# Redesigning a minibinder for a CSD domain-containing protein

The target is a CSD domain-containing protein from Lactobacillaceae.

Target sequence: MIKGIVQEFDLKKGFGFIYDEFMDTDYFVHYTAITTDGFKTLKPEQNVEFQLAKGPKGYQAINVTVLD

Starting minibinder: GPSYISEDDEAFRRWVRDNPEATIEIMQNGIENIDPTVEQISLEQAEEHYNFIAKLVEQAKEEGDEELLELLVMFLKFAAKVVELKKEKLNQ

The predicted pose of the binder on its target:
């Protein structure tokens, strides 16, 4: 599991980006990848843990869980 | 992009177009785990997600971007199914 900070998440559109300070990069997240009980949403500045699914032009965050 | 496309819309479209395999994986996982999604989001959120994708589908059709359109249709079908299932629960 990798730790990151939610940078942006658009509740109405259901997607956003998670910042990885170690790699200094952003990862795409779709709301269906959020596994936090009760809600399929994220808020800016939340601490999360997640896994990476590698793509040819970028990574996406999967199994995203809010740590707060 | 065109002045009528928001920065958020363009970010989503670009990511989807650049990551077709990841897009397919997102939708496969979404279908496999659809019950928690239906349970955990509101009908309003489900409809907002559908309307967002429907807008992007129409834009891709107008642009003739067949590769993007094919991927966005996967999102549209998923969003439509979530709305359908949510409405069924509310009408019990």
């Amino acid at each position: 599991m990798i730790k990151g900070i939610v940078q942006e998440f658009d509740l109405k559109k259901g997607f956003g980006f998670i910042y990885d300070e170690f790699m200094d990069t952003d990862y795409f997240v779709h709301y269906t990848a959020i596994t936090t009980d009760g809600f399929k949403t994220l808020k800016p500045e939340q601490n999360v843990e997640f896994q990476l699914a590698k793509g040819p032009k970028g990574y996406q965050a999967i199994n995203v869980t809010v740590l707060d | 992009g065109p002045s009528y496309i928001s920065e958020d819309d363009e970010a989503f479209r670009r990511w989807v177009r650049d990551n077709p395999e990841a897009t397919i994986e997102i939708m496969q996982n979404g279908i496999e785990n659809i019950d928690p999604t239906v349970e955990q989001i509101s009908l309003e959120q489900a409809e907002e997600h559908y309307n967002f994708i429907a807008k992007l589908v129409e834009q891709a059709k107008e642009e003739g971007d067949e590769e993007l359109l094919e991927l966005l249709v996967m999102f549209l079908k998923f969003a439509a199914k979530v709305v359908e299932l949510k409405k069924e629960k509310l009408n019990q």

However plausible they look, the structures and binding effects described here are predictions, not measurements.

## Asp9 to Glu and Ala22 to Leu

This mutant is far less likely to bind, by the model, than the starting design, which remains the incumbent. Binder Asp9, in helix 1, forms a salt bridge with target Lys13, while Ala22, in helix 2, hydrogen-bonds through its backbone to target Gln60. The mutant cannot be placed reliably, so the fate of these contacts is unknown.

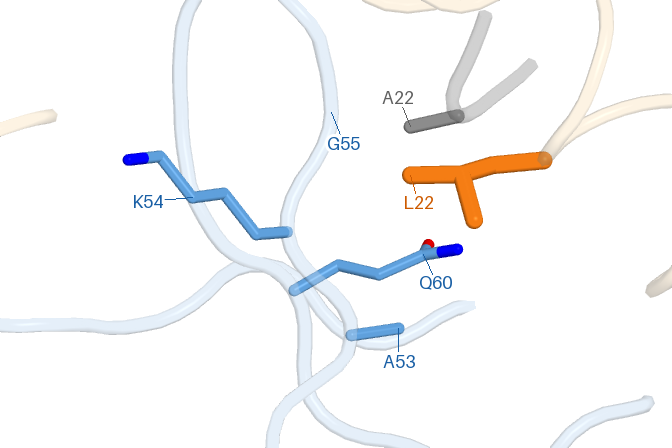
Ala22 to Leu, with the old side chain gray, the new one orange, and target Ala53, Lys54, Gly55 and Gln60 blue. Throughout, dashed lines are the polar contacts of just the one model drawn; only those that persist from model to model count as bonds in the text.

## Phe12 to Trp and Gln40 to Ser

The modelled interaction gets weaker. Binder Phe12 rests against target Phe15 and Phe28, and Gln40 against target Gly38 and Lys40. Tryptophan might crowd the aromatic patch, or serine fall short, but no dependable complex emerges to show either.

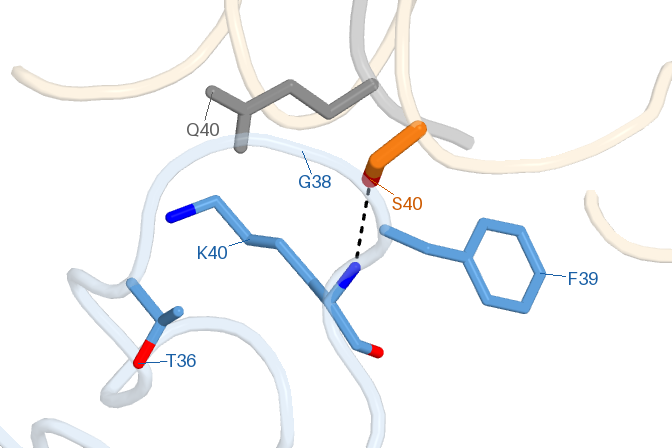
Gln40 to Ser beside target Gly38, Phe39 and Lys40.

## Asn19 to Phe and Ala22 to Gly

By the model, these replacements make binding less likely. Binder Asn19, in a loop, hydrogen-bonds to the backbone of target Gly58, which a phenylalanine side chain cannot do. Glycine may also loosen helix 2 near target Gln60, though the mutant's position is uncertain.

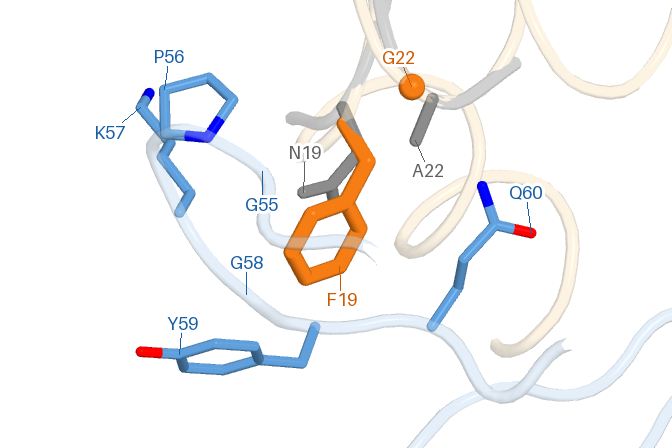
Asn19 to Phe and Ala22 to Gly, overlaid on the incumbent's pose near target Gly58 and Gln60.

## Trp15 to Phe and Phe75 to Tyr

Together these weaken the modelled interaction. Binder Trp15 lies against target Phe28 and Gln60, and Phe75, in helix 4, against target His30. One side chain shrinks and the other gains a hydroxyl, but without a trustworthy structure neither can be blamed.

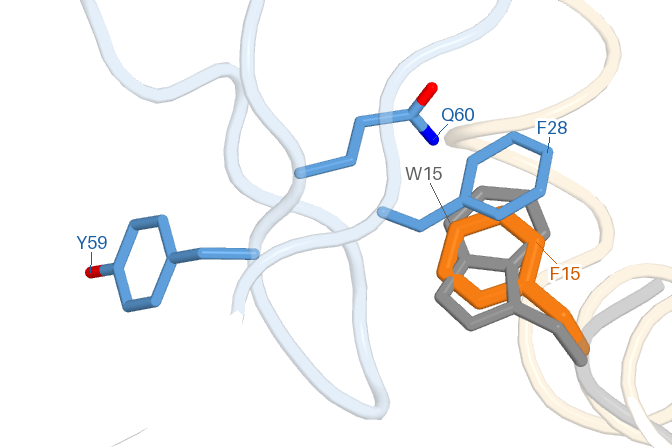
Trp15 to Phe near target Phe28, Tyr59 and Gln60.

## Glu25 to Arg and Phe75 to Gly

The modelled interaction gets much weaker, and no convincing arrangement emerges. Binder Glu25 only grazes target Ala53 and Gln60, and arginine reverses its charge. Glycine removes the ring that meets target His30 and may destabilize helix 4, a plausible cause that this pair does not isolate.

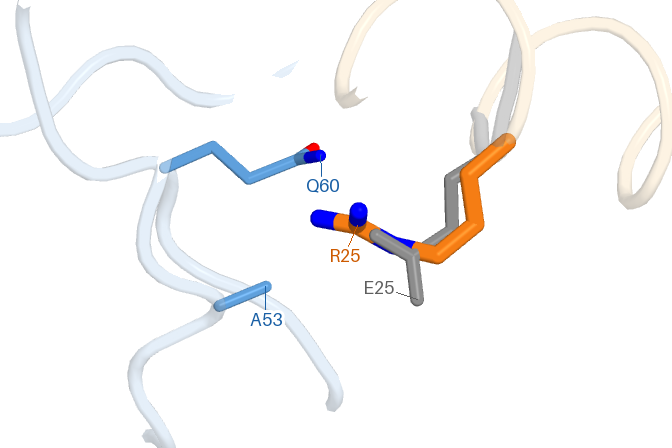
Glu25 to Arg, overlaid on the incumbent's pose near target Ala53 and Gln60.

## Trp15 to Phe and Glu48 to Asp

This mutant is more likely to bind, by the model, and becomes the incumbent. Binder Phe15 meets target Phe28 and Gln60 as tryptophan did, and Asp48, in helix 3, stays against target Lys12. Both side chains shrink while keeping their character. The unchanged contacts do not explain the gain.

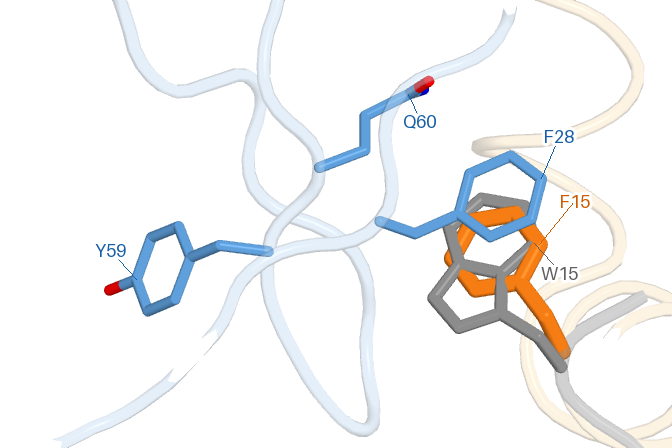
Trp15 to Phe beside target Phe28, Tyr59 and Gln60.

## Ala11 to Val and Phe52 to Tyr

Binding becomes far less likely, by the model. Binder Ala11 sits against target Phe17, while Phe52, in helix 3, contacts target Lys13 and Phe15. Either spot may lack room for extra atoms, although the mutant's placement is too uncertain to tell.

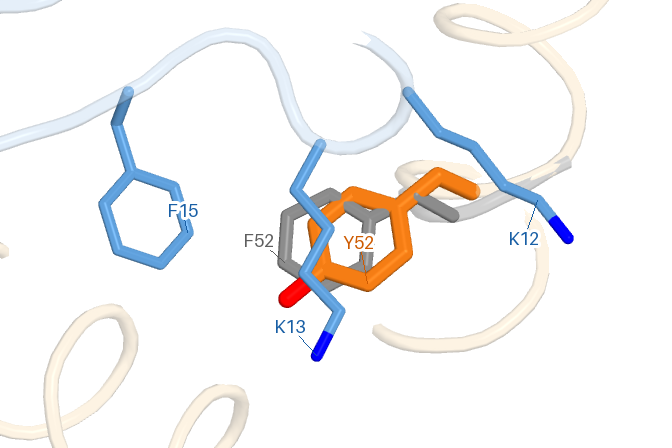
Phe52 to Tyr near target Lys12, Lys13 and Phe15.

## Asp8 to Met

With this single replacement the modelled interaction gets much stronger, giving a new incumbent. Binder Asp8, in helix 1, only brushes target Lys13 and Phe15, whereas methionine settles against target Glu8 and Phe15. It probably helps by covering the aromatic ring and removing a negative charge near target Glu8 and Asp10. The gain comes despite binder Phe15 losing touch with target Gln60.

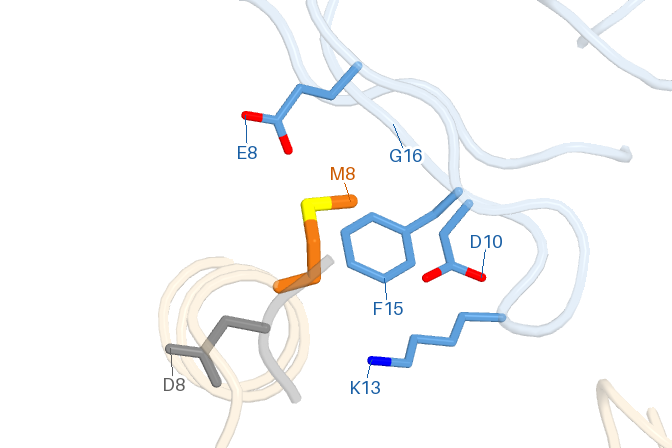
Asp8 to Met among target Glu8, Asp10, Lys13 and Phe15.

## Met8 to Asn and His49 to Ile

The model rates this mutant less likely to bind. Binder Asn8 hydrogen-bonds to target Asp10 but offers less nonpolar surface than methionine. In helix 3, Ile49 loses histidine's hydrogen bond to the backbone of target Leu11, although binder Gln45 picks one up. Either replacement could be responsible.

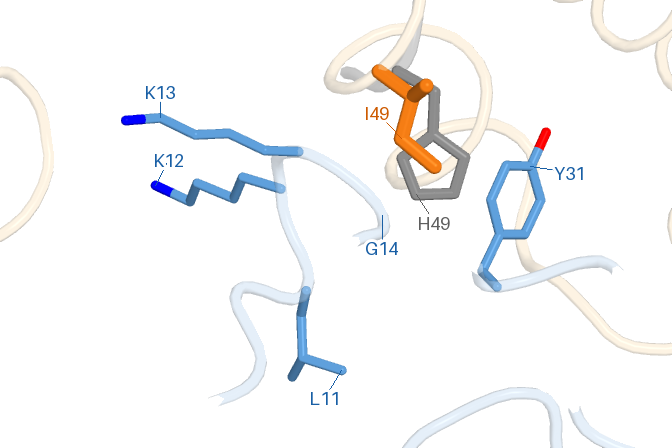
His49 to Ile near target Leu11, Lys12, Gly14 and Tyr31.

## Ile41 to Trp and Phe78 to Thr

A much weaker modelled interaction follows. At binder loop position 41, tryptophan keeps the contact with target Tyr31 but loses Lys40. In helix 4, Thr78 gives up phenylalanine's contact with target Thr32. Hydrogen bonds to target Lys13 and Gln60 also vanish, suggesting a wider shift.

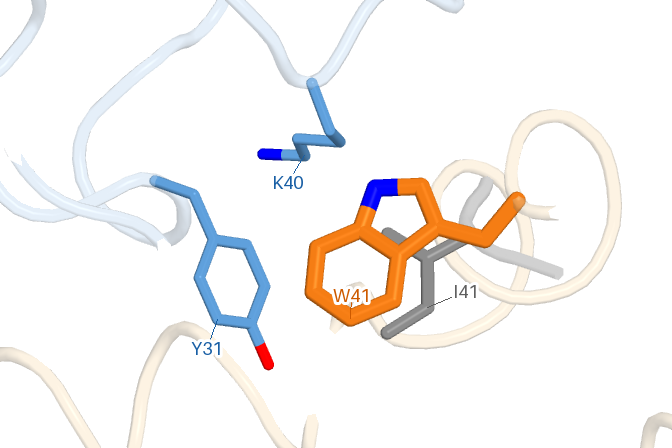
Ile41 to Trp beside target Tyr31 and Lys40.

## Asp9 to Gly

The modelled interaction weakens. Glycine cannot keep the salt bridge to target Lys13, and binder Ser6 loses its hydrogen bond to the same lysine. Aspartate seems to hold that charge in place, though glycine may also make helix 1 floppier.

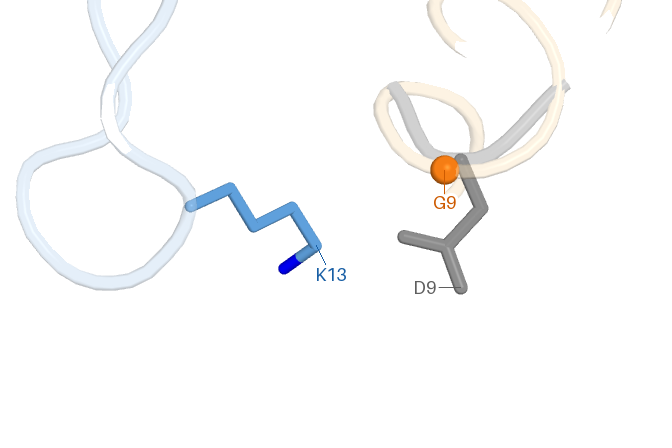
Asp9 to Gly beside target Lys13.

## Phe15 to Thr and Glu25 to Ser

This pair leaves the design less likely to bind, by the model. Binder Thr15 still reaches target Phe28 and adds Gln60, while Ser25 drops glutamate's glancing contacts. The cost may lie in helix 2, where Ala22 loses its hydrogen bond to target Gln60 and Ile26 parts from target Phe28.

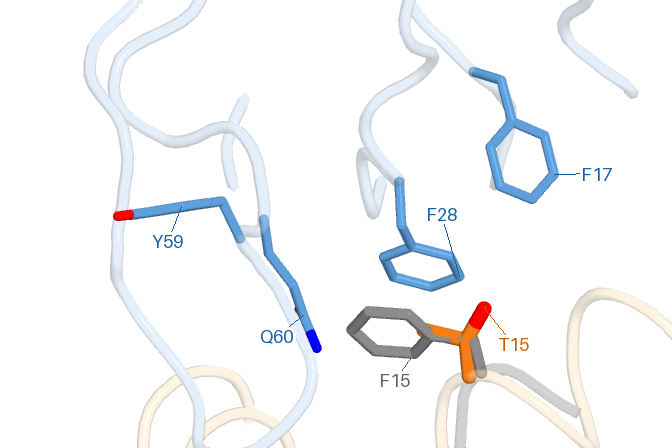
Binder Phe15 to Thr near target Phe17, Phe28 and Gln60.

## Phe78 to Val

On its own, this replacement makes the modelled interaction weaker. Binder Phe78 leans on target Thr32, whereas valine makes no lasting target contact. Being hydrophobic is apparently insufficient here without the ring's reach.

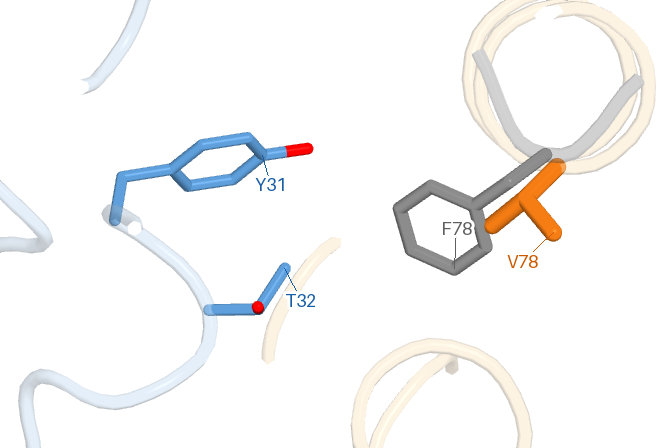
Phe78 to Val near target Tyr31 and Thr32.

## Gln45 to Glu and Phe52 to Ile

By the model, the mutant is far less likely to bind. Binder Gln45 has only a faint contact with target Thr41 to lose. Ile52 touches target Lys12 and Lys13 but no longer Phe15, and binder Ser6 loses its bond to that Lys13. The missing ring-to-ring contact is a likely contributor.

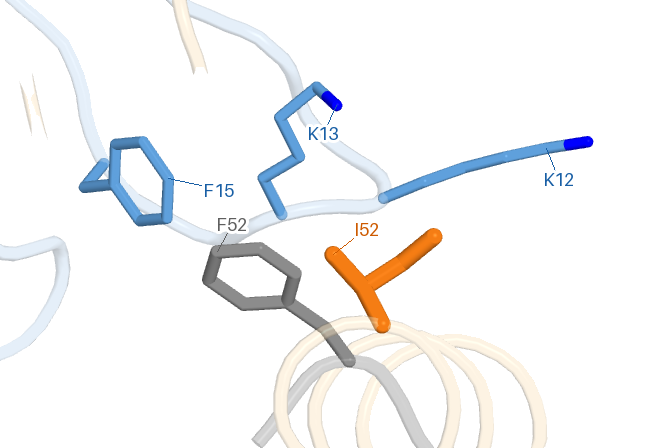
Phe52 to Ile beside target Lys12, Lys13 and Phe15.

## Glu21 to Gln and Phe78 to Leu

Here the modelled interaction gets weaker. Binder position 21 has no steady partner on the target before or after. Leu78 merely skims target His30 and Thr32, again suggesting that a smaller side chain cannot fill phenylalanine's place.

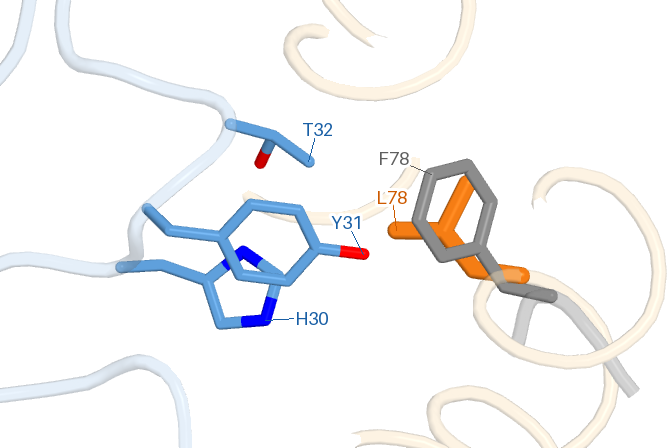
Phe78 to Leu near target His30, Tyr31 and Thr32.

## Asp9 to Asn and Phe52 to Leu

The model finds binding much less likely and yields no reliable complex. Asparagine lacks the charge that binder Asp9 offers target Lys13, and leucine lacks the ring that meets target Lys13 and Phe15. Both replacements may therefore undermine the same patch.

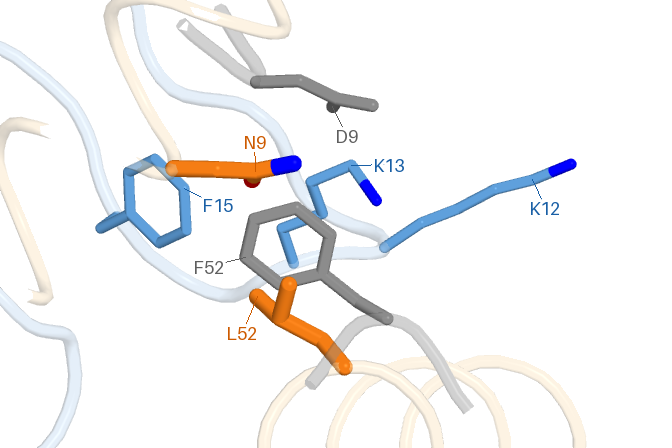
Phe52 to Leu and Asp9 to Asn around target Lys12, Lys13 and Phe15.

## Gln40 to Tyr and Phe52 to Gln

The modelled interaction weakens sharply. Tyrosine adds bulk where binder Gln40 meets target Lys40, and glutamine puts a polar amide where a ring met target Phe15. Either could be costly, but the mutant's geometry is unresolved.

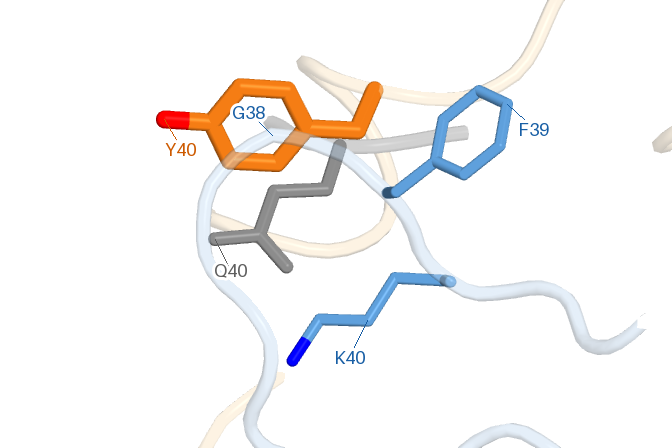
Gln40 to Tyr beside target Gly38, Phe39 and Lys40.

## Ala22 to Leu and Val82 to Thr

The modelled interaction gets stronger, and both replacements are kept. Binder Leu22 trades alanine's backbone hydrogen bond to target Gln60 for packing against target Ala53, Lys54, Gly55 and Tyr59. Nearby, binder Asp18 and Asn19 gain contacts with the target loop carrying Pro56 and Lys57. Thr82, like valine, hardly reaches target Tyr31.

Leucine looks the likelier contributor, though it is never tested alone. Its poor showing in the first mutant may reflect the accompanying Asp9 to Glu or the different background.

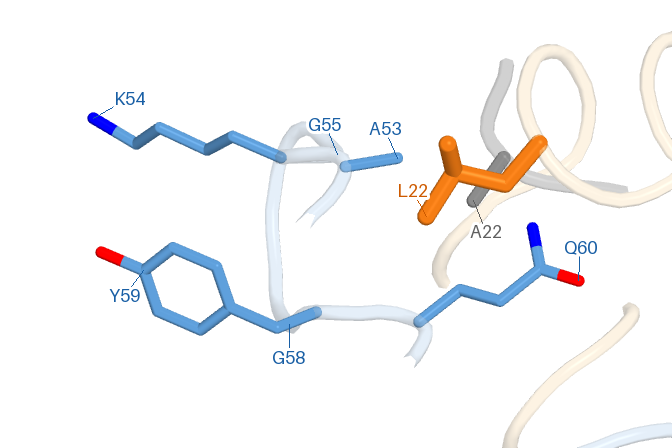
Ala22 to Leu among target Ala53, Lys54, Gly55, Tyr59 and Gln60.

## The resulting design

The best design overall carries Asp8 to Met, Trp15 to Phe, Ala22 to Leu, Glu48 to Asp and Val82 to Thr. By the model it is far more likely to bind than the start, and its interface is predicted with confidence.

Final sequence: GPSYISEMDEAFRRFVRDNPELTIEIMQNGIENIDPTVEQISLEQAEDHYNFIAKLVEQAKEEGDEELLELLVMFLKFAAKTVELKKEKLNQ

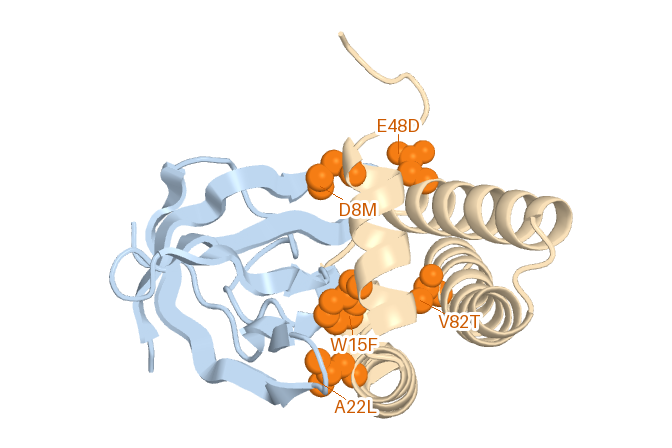
The final complex, with the target pale blue, the binder pale orange and the replaced side chains as orange spheres.

## What this target wants from a binder

The predictions favor nonpolar cover for target Phe15, Phe17 and Phe28, supplied by binder Met8, Ala11, Phe12, Phe15 and Phe52. Methionine in place of aspartate at position 8 is the clearest single gain. They also favor binder Asp9 opposite target Lys13, and phenylalanines at 75 and 78 against target His30 and Thr32.

On the evidence of paired replacements only, they prefer binder Leu22 against target Ala53 and Tyr59, with hydrogen-bonding side chains at binder Asn19, Gln40 and His49.

They argue against shrinking binder Phe78 or giving up Asp9. Binder Phe52 also looks best left alone: every mutant that alters it, always alongside another replacement, is predicted to be far less likely to bind.